Client: My target is a terminase small subunit from Oscillospiraceae, possibly just one domain of it.

Target sequence: MAGEQKRFARFFFYLRNLREAAMHTGARAEEAEDRGLELLHSAETEAELKKLEEADSDTLSYVKRGLNRIAFGAVNDAVKLVFDAENMTARDIMGMDLFNVSEIKISGKNVLEIKFFDRQKALEKLGELAPQLDGGGESKRLIESIYGRDGDSL

Starting minibinder, 63 residues: SFLTVEEDEDGNPDPELNAEELFKELFEAREKLGPSAFKSPDAFFQSINDQIAAFVVEALKRR

Predicted structure:
């Protein structure tokens, strides 16, 4: 049974980060990128990704993808950036997974201040969505709730 | 706007990116122009990530 490949495919579909998807299926950090590449190229992973891509392409799909990336994505690259940016090339930075950064400010003293999206809030929203993911009409309002605090319609 | 530049006490620029606002602006653009505004959902989310990374690269060049 290729349950590992199916789990990897679901994590990769939502996270788009090889290292993180592999680690969520059991890989150790130092092996995760290589293991992720191995899993990505398996036939079962490719089949599952195609199935997931075909399942939903509307506004709710965007919300679900964004929420999953916030809820389960890593912040490791952003943390490394705060402490080690001076030793990184532009190519290094452009390859980082910074999606969970909600705000970033760089002071005149070259100090990076980073805020992250609220992971617990994203998990709660996914739980609230689970019964409604196949046809809800409030996808835009949900997007606004995830990325702002002004929405009362949820 | 999702990009701002404020000054600290000494008058030095403190550039800031608000990714919540960036997402809202890109999502509104998608809705206005239709689903074809981005080649795929992956391209949409990648654009958000790329703009955050590019902001960092550009801001650090001024060191």
């Amino acid at each position: 049974m290729a349950g590992e490949q199916k789990r990897f495919a679901r994590f990769f579909f939502y996270l788009r980060n090889l290292r993180e998807a592999a680690m969520h299926t059991g890989a150790r950090a130092e092996e995760a990128e290589d293991r992720g590449l191995e899993l990505l190229h398996s036939a079962e992973t490719e089949a599952e990704l195609k199935k997931l891509e075909e399942a939903d392409s509307d506004t709710l799909s965007y919300v679900k993808r964004g929420l999953n990336r916030i809820a389960f994505g890593a912040v490791n690259d952003a943390v490394k950036l705060v402490f080690d940016a001076e030793n990184m090339t532009a190519r290094d930075i452009m390859g980082m997974d910074l999606f969970n950064v909600s705000e970033i400010k760089i002071s005149g003293k070259n100090v990076l201040e980073i805020k992250f999206f609220d992971r617990q809030k994203a998990l709660e929203k996914l739980g609230e969505l689970a019964p409604q993911l196949d046809g809800g009409g409030e996808s835009k309002r949900l997007i606004e709730s995830i990325y702002g605090r002004d929405g009362d319609s949820l | 706007s999702f990009l701002t530049v404020e000054e600290d006490e000494d008058g030095n620029p403190d550039p800031e990116l608000n990714a919540e606002e960036l997402f809202k602006e890109l999502f509104e653009a998608r809705e206005k122009l239709g689903p074809s505004a981005f080649k795929s959902p992956d391209a949409f989310f990648q654009s958000i990530n790329d703009q955050i990374a590019a902001f960092v690269v550009e801001a650090l060049k001024r060191r």

Where does the binder sit?

Consultant: Its second strand pairs with the target strand running from Ser102 to Ser107. Its two helices cover the target's Tyr62, Phe99 and a greasy patch around Ile93. All structures and binding changes here are computed, not measured. Each candidate is compared with the template, the best design so far.

Client: Is the variant with Glu16 to Lys and Glu20 to Lys a weaker or stronger partner?

Consultant: Stronger, the model predicts, so it becomes the template. On the binder's second strand, Lys16 removes a like-charge pairing with target Glu103. In the first helix, Lys20 still touches target Phe117 and adds Ser153. Less repulsion may help, but neither substitution is isolated.

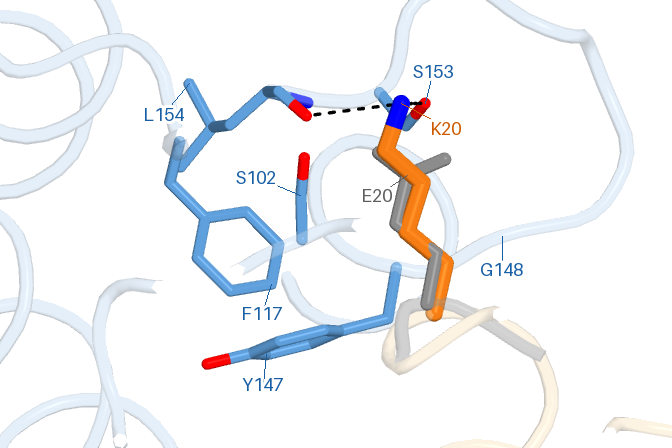
Glu20 to Lys near target Phe117 and Ser153, with the old side chain gray, the new one orange and target residues blue. In every panel, a dashed line is a polar contact in that particular model; the text follows the consensus of the predictions, so the two can differ.

Client: Do Asp14 to Arg and Arg30 to Ala disrupt association?

Consultant: Yes, predicted association is disrupted. On the strand, Arg14 gains a salt bridge to target Glu113, but sits near the positive Lys105 and drops a hydrogen bond to Gly108. In the first helix, Ala30 loses arginine's hydrogen bond and packing with target Tyr62.

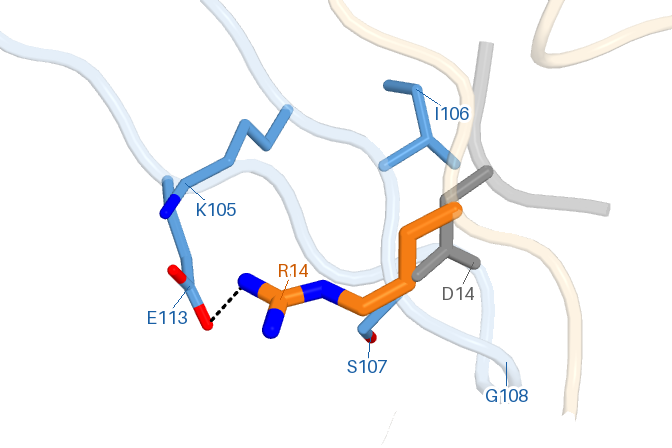
Asp14 to Arg near target Lys105, Gly108 and Glu113.

Client: Would Glu6 to Arg, Lys20 to Tyr, Asp42 to Glu and Phe44 to Tyr make the binder better?

Consultant: Probably not; it looks far worse. Position 6, on the first strand, loses its salt bridge to target Lys105, and position 20 loses its steady contacts. In the second helix, Glu42 keeps salt bridges to target Arg16 and Arg65 but approaches the acidic Glu53. Tyr44 meets target Tyr62 as phenylalanine does.

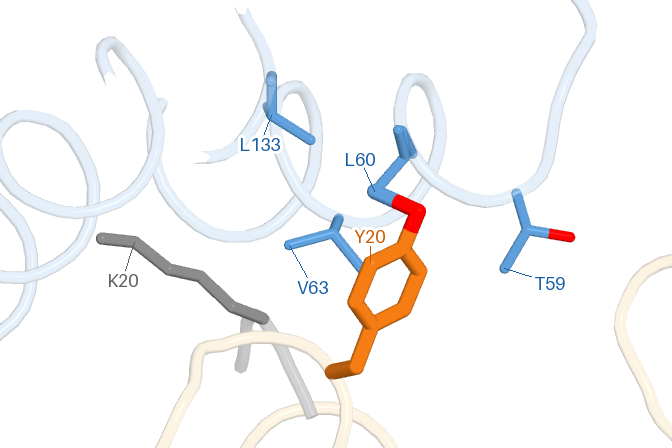
Lys20 to Tyr, with the old binder laid onto the new pose, and target Thr59, Val63 and Leu133.

Client: What happens if we go with Phe27 to Tyr and Arg30 to His?

Consultant: Predicted binding gets weaker. His30 preserves arginine's contacts with target Tyr62. Its first-helix neighbour Tyr27 abandons target Thr59 and Ile143 for Tyr62, so the added hydroxyl may suit that mostly nonpolar spot poorly.

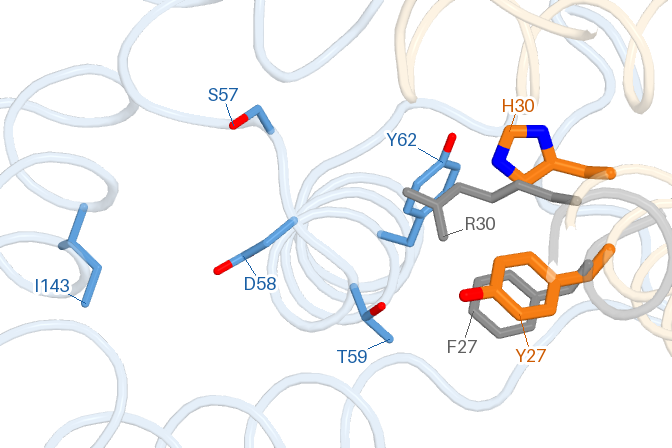
Arg30 to His and Phe27 to Tyr near target Thr59, Tyr62 and Ile143.

Client: How does binding shift, if at all, with Glu6 to Ser, Lys20 to Arg, Asp42 to Asn and Phe45 to Asn?

Consultant: It shifts upward in the model, and all four enter the template. Ser6 only grazes target Lys105, while Arg20 stays on Phe117. Asn42 trades its salt bridges for a hydrogen bond to target Arg65. In the same helix, Asn45 keeps target Phe99 but releases Tyr62, Arg65 and Gly66. These losses hardly explain a gain, though the binder's Ala19 now reaches target Phe117, and its Phe23 reaches both Phe99 and Phe117.

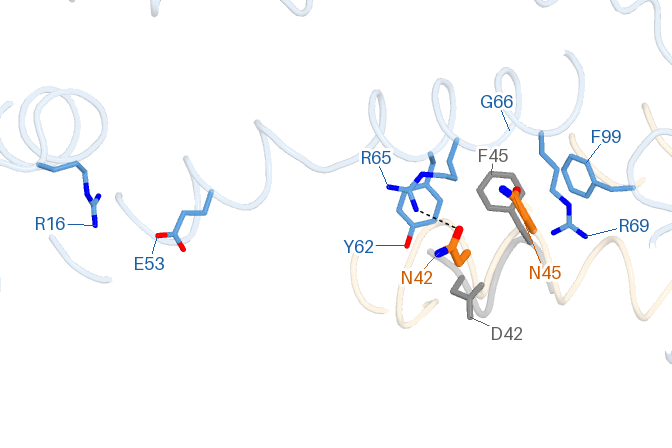
Phe45 to Asn and Asp42 to Asn near target Arg16, Arg65 and Phe99.

Client: Would you expect Lys16 to Glu and Arg30 to Ile to destabilise the complex?

Consultant: Yes, it is likely destabilised. Glu16 brings negative charge back beside target Glu103. Ile30 still rests on target Tyr62 but cannot make arginine's hydrogen bond to Thr59. Either could be responsible.

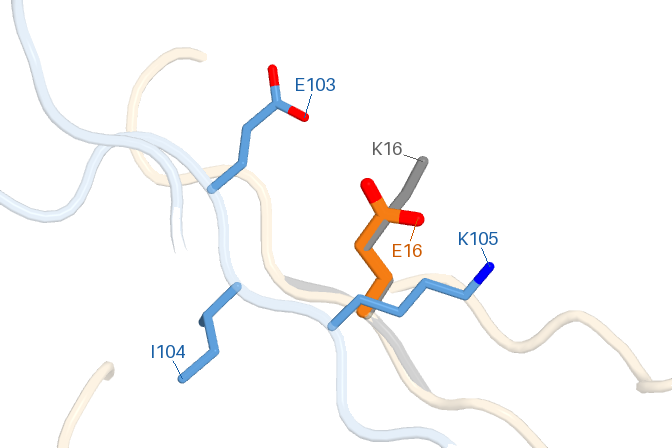
Lys16 to Glu near target Glu103 and Lys105, with the old binder laid onto the new pose.

Client: Is the variant with Asp14 to Glu and Lys16 to Glu weaker or stronger?

Consultant: Stronger, according to the prediction, and it becomes the template. The longer Glu14 adds a salt bridge to target Lys105 and retains the bond to Gly108. Glu16 again sits beside target Glu103, so that repulsion is tolerable here. Perhaps Glu14 compensates, or Ile30 is the previous candidate's real problem.

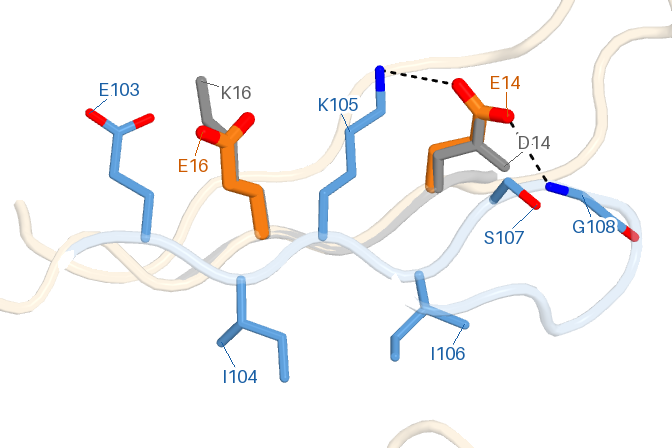
Asp14 to Glu and Lys16 to Glu near target Glu103, Lys105 and Gly108, with the old binder laid onto the new pose.

Client: Do Glu21 to Gln, Arg30 to Lys, Glu31 to Arg and Asn45 to Gln disrupt association?

Consultant: Yes, in the model they do. Gln45 adds hydrogen bonds to target Arg65 and Arg69, but the first helix gives up much. Gln21 loses a salt bridge to target Arg149, Lys30 loses bonds to Ser57 and Thr59, and Arg31 leaves Lys140, plausibly repelled by it.

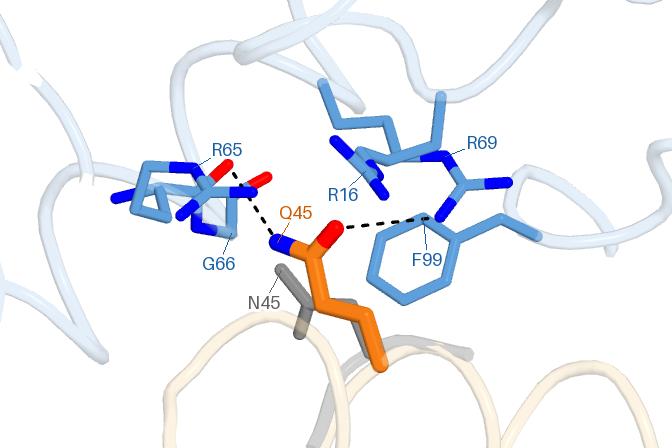
Asn45 to Gln near target Arg65, Arg69 and Phe99.

Client: Would Ala19 to Arg and Ile48 to Leu make the binder better?

Consultant: Probably not; the prediction is far worse. At the start of the first helix, Arg19 keeps the backbone bond to target Ser102 and adds one to Phe99. Second-helix Leu48 still touches Phe99. However, binder Phe23 loses target Phe99 and Phe117, suggesting that the new shapes displace it.

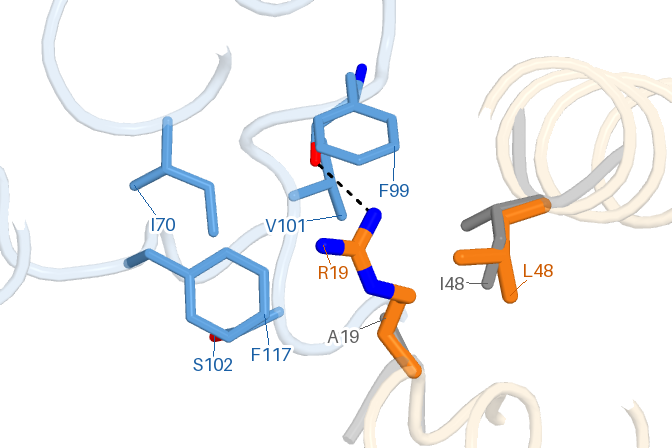
Ala19 to Arg and Ile48 to Leu near target Phe99, Ser102 and Phe117.

Client: What happens with Asn12 to Thr, Phe55 to Ala, Ala59 to Asp and Leu60 to Pro?

Consultant: Predicted binding gets much weaker, with no reliable placement of the binder. In the template, Asn12 has no steady contact, while the other three, in the second helix, cover target Ile106 and neighbours such as Ile104 and Leu112. Removing a ring, burying a charge and inserting a helix-breaking proline could each spoil that packing.

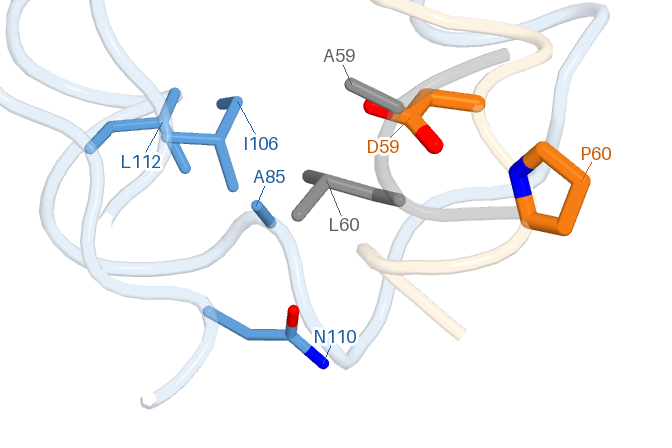
Leu60 to Pro and Ala59 to Asp, laid onto the template's pose, near target Ile106, Asn110 and Leu112.

Client: How does binding shift with Phe55 to Met and Val57 to Lys?

Consultant: It shifts sharply downward in the prediction, and the binder's position becomes uncertain. Methionine lacks the flat ring that lies against target Ile104 and Ile106. Val57 nestles among target Ala90, Ile93 and Met94, probably a poor home for lysine's charge.

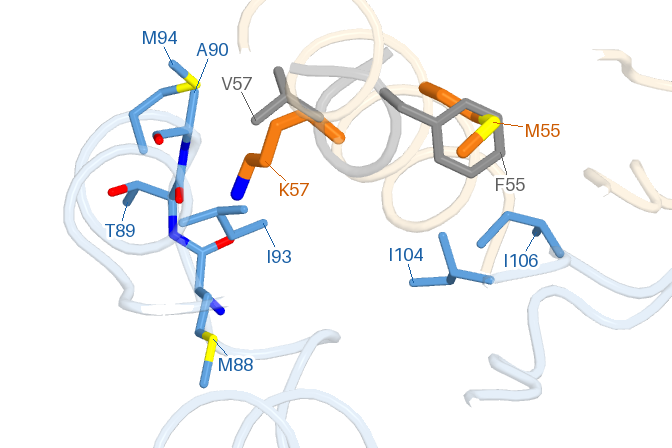
Val57 to Lys and Phe55 to Met, laid onto the template's pose, near target Ile93, Met94, Ile104 and Ile106.

Client: Would you expect Ser6 to Asp, Leu17 to Met, Phe27 to Val and Ala54 to Arg to destabilise the complex?

Consultant: Yes, it is likely destabilised severely. Asp6 makes no steady contact, Met17 preserves the strand pairing with target Ile104, and second-helix Arg54 leans more on target Met94. The clearest loss is at 27, where valine seems too short to reach target Tyr62, Val63 and Ile143.

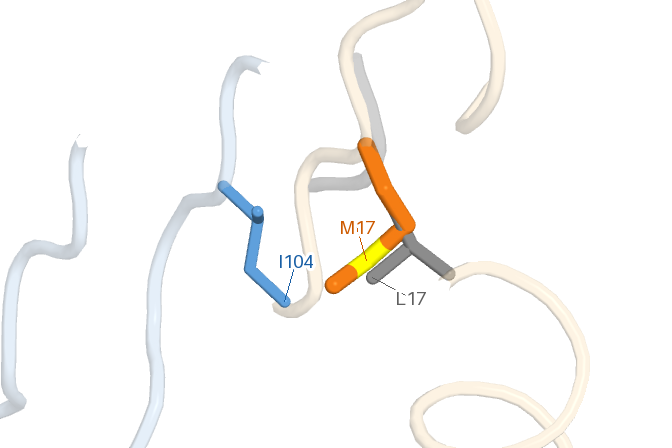
Leu17 to Met beside target Ile104.

Client: Is the variant with Arg20 to Ile and Ile48 to Val weaker or stronger?

Consultant: Much weaker, the model suggests. Arg20 forms a salt bridge with target Glu103, bonds to the Leu154 backbone and lies against Phe117 and Tyr147. Short, uncharged isoleucine keeps only Phe117. Val48 still touches target Phe99, but binder Phe23 again loses Phe99 and Phe117.

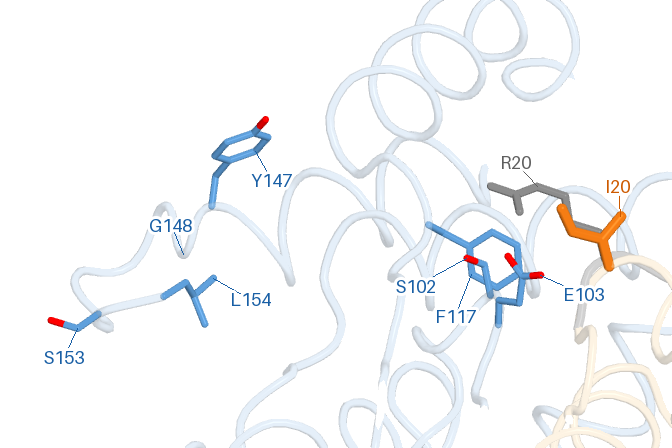
Arg20 to Ile near target Glu103, Phe117, Tyr147 and Leu154.

Client: Do Glu31 to Ser and Asn42 to Thr disrupt association?

Consultant: Yes, modelled association suffers. Ser31 no longer reaches target Lys140. Thr42 still bonds to target Glu53 and Arg65 but loses Phe13 and Arg16, which asparagine's longer amide seems better able to reach.

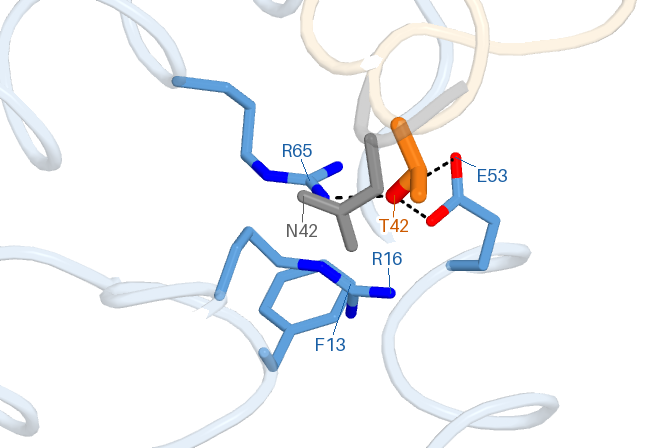
Asn42 to Thr near target Phe13, Arg16, Glu53 and Arg65.

Client: Would Glu21 to Trp and Phe27 to Trp make the binder better?

Consultant: Probably not; it looks worse. Trp21 forfeits the salt bridge to target Arg149. Trp27 keeps target Tyr62 and gains Thr59 but leaves Val63 and Ile143, perhaps because its larger ring fits less well.

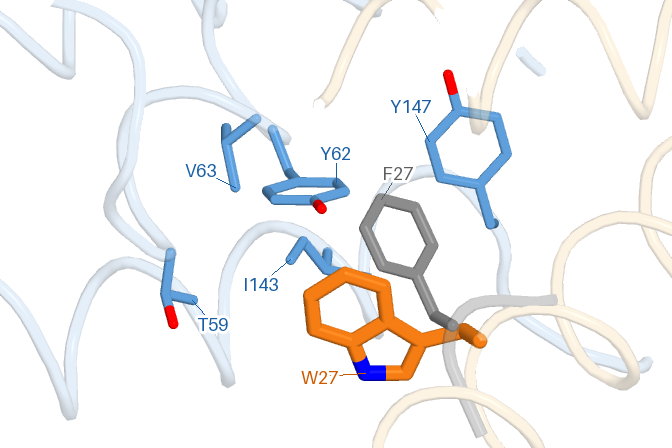
Phe27 to Trp near target Thr59, Tyr62, Val63 and Ile143.

Client: What happens if we go with Ala19 to Leu and Ile52 to Met?

Consultant: Predicted binding drops steeply, and no dependable arrangement emerges. Ala19 sits close against target Ser102 and Phe117, where leucine may not fit. Methionine may also disturb the second helix's packing at 52, against target Leu98.

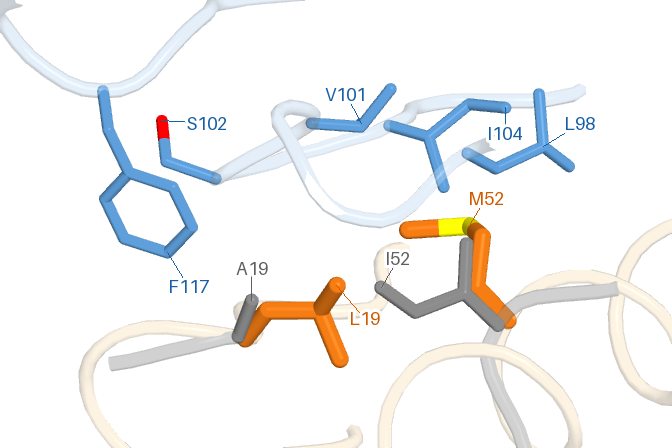
Ala19 to Leu and Ile52 to Met near target Leu98, Ser102 and Phe117.

Client: How does binding shift with Ala54 to Lys and Arg62 to Met?

Consultant: It shifts downward in the model. Lys54 increases contact with target Met94. In the binder's tail, though, Met62 loses arginine's contacts with target Glu86, Ala90 and Ile93, possibly for want of a positive charge near Glu86.

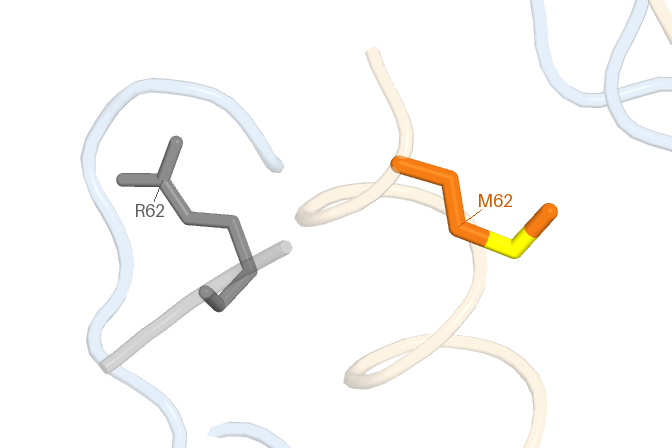
Arg62 to Met, with the old binder laid onto the new pose and no target residue close enough to draw.

Client: Would you expect Glu16 to Asp and Ile52 to Trp to destabilise the complex?

Consultant: Yes, it is likely destabilised so much that the binder has no trustworthy placement. Asp16 shortens the side chain lying on target Lys105 without changing its charge. Trp52 may overcrowd the space by target Leu98, though that remains an inference.

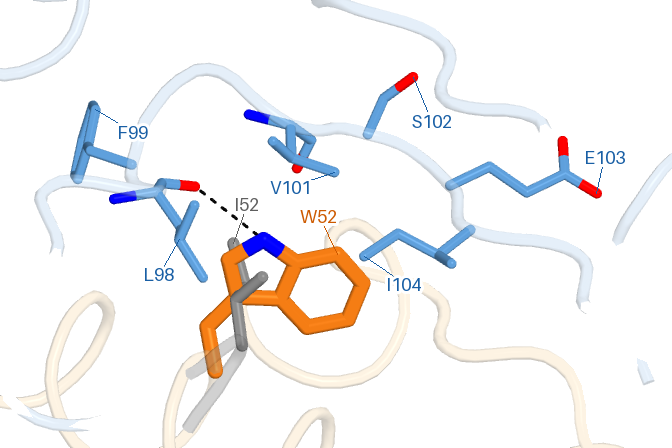
Ile52 to Trp near target Leu98, Phe99 and Ile104.

Client: Which design comes out best?

Consultant: The template with Glu6 to Ser, Asp14 to Glu, Glu20 to Arg, Asp42 to Asn and Phe45 to Asn, and with position 16 back at its original glutamate. It is predicted to bind far better than the start, with a confidently modelled interface.

Final sequence: SFLTVSEDEDGNPEPELNARELFKELFEAREKLGPSAFKSPNAFNQSINDQIAAFVVEALKRR

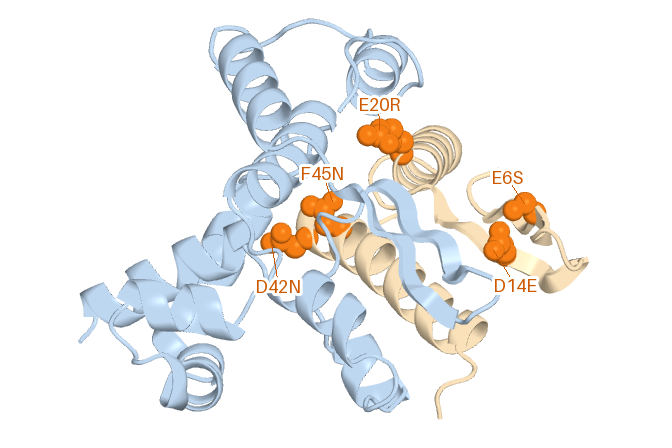
The final complex, with the target pale blue, the binder pale orange and side chains that differ from the start as orange spheres.

Client: So what does this target want from a binder?

Consultant: The predictions favor backbone pairing from binder Pro15, Leu17 and Ala19 to target Ile106, Ile104 and Ser102, with position 19 kept small. They favor snug nonpolar side chains: Phe23 and Ile48 on target Phe99, Phe27 on Val63 and Ile143, Ile52 on Leu98, Phe55 and Leu60 on Ile106, and Val57 on Ile93.

Around that core, they favor complementary charges: binder Glu14 for target Lys105, Arg20 for Glu103 and Glu21 for Arg149. Binder Arg30 and Asn42 supply hydrogen bonds, and Asn49 bonds to the target backbone around Leu98.

Since substitutions come in groups, individual preferences remain tentative. The predictions argue against extra bulk at 19 or 52, resizing Phe27, removing the arginines at 20, 30 or 62, and putting charge or proline into the second helix's greasy face.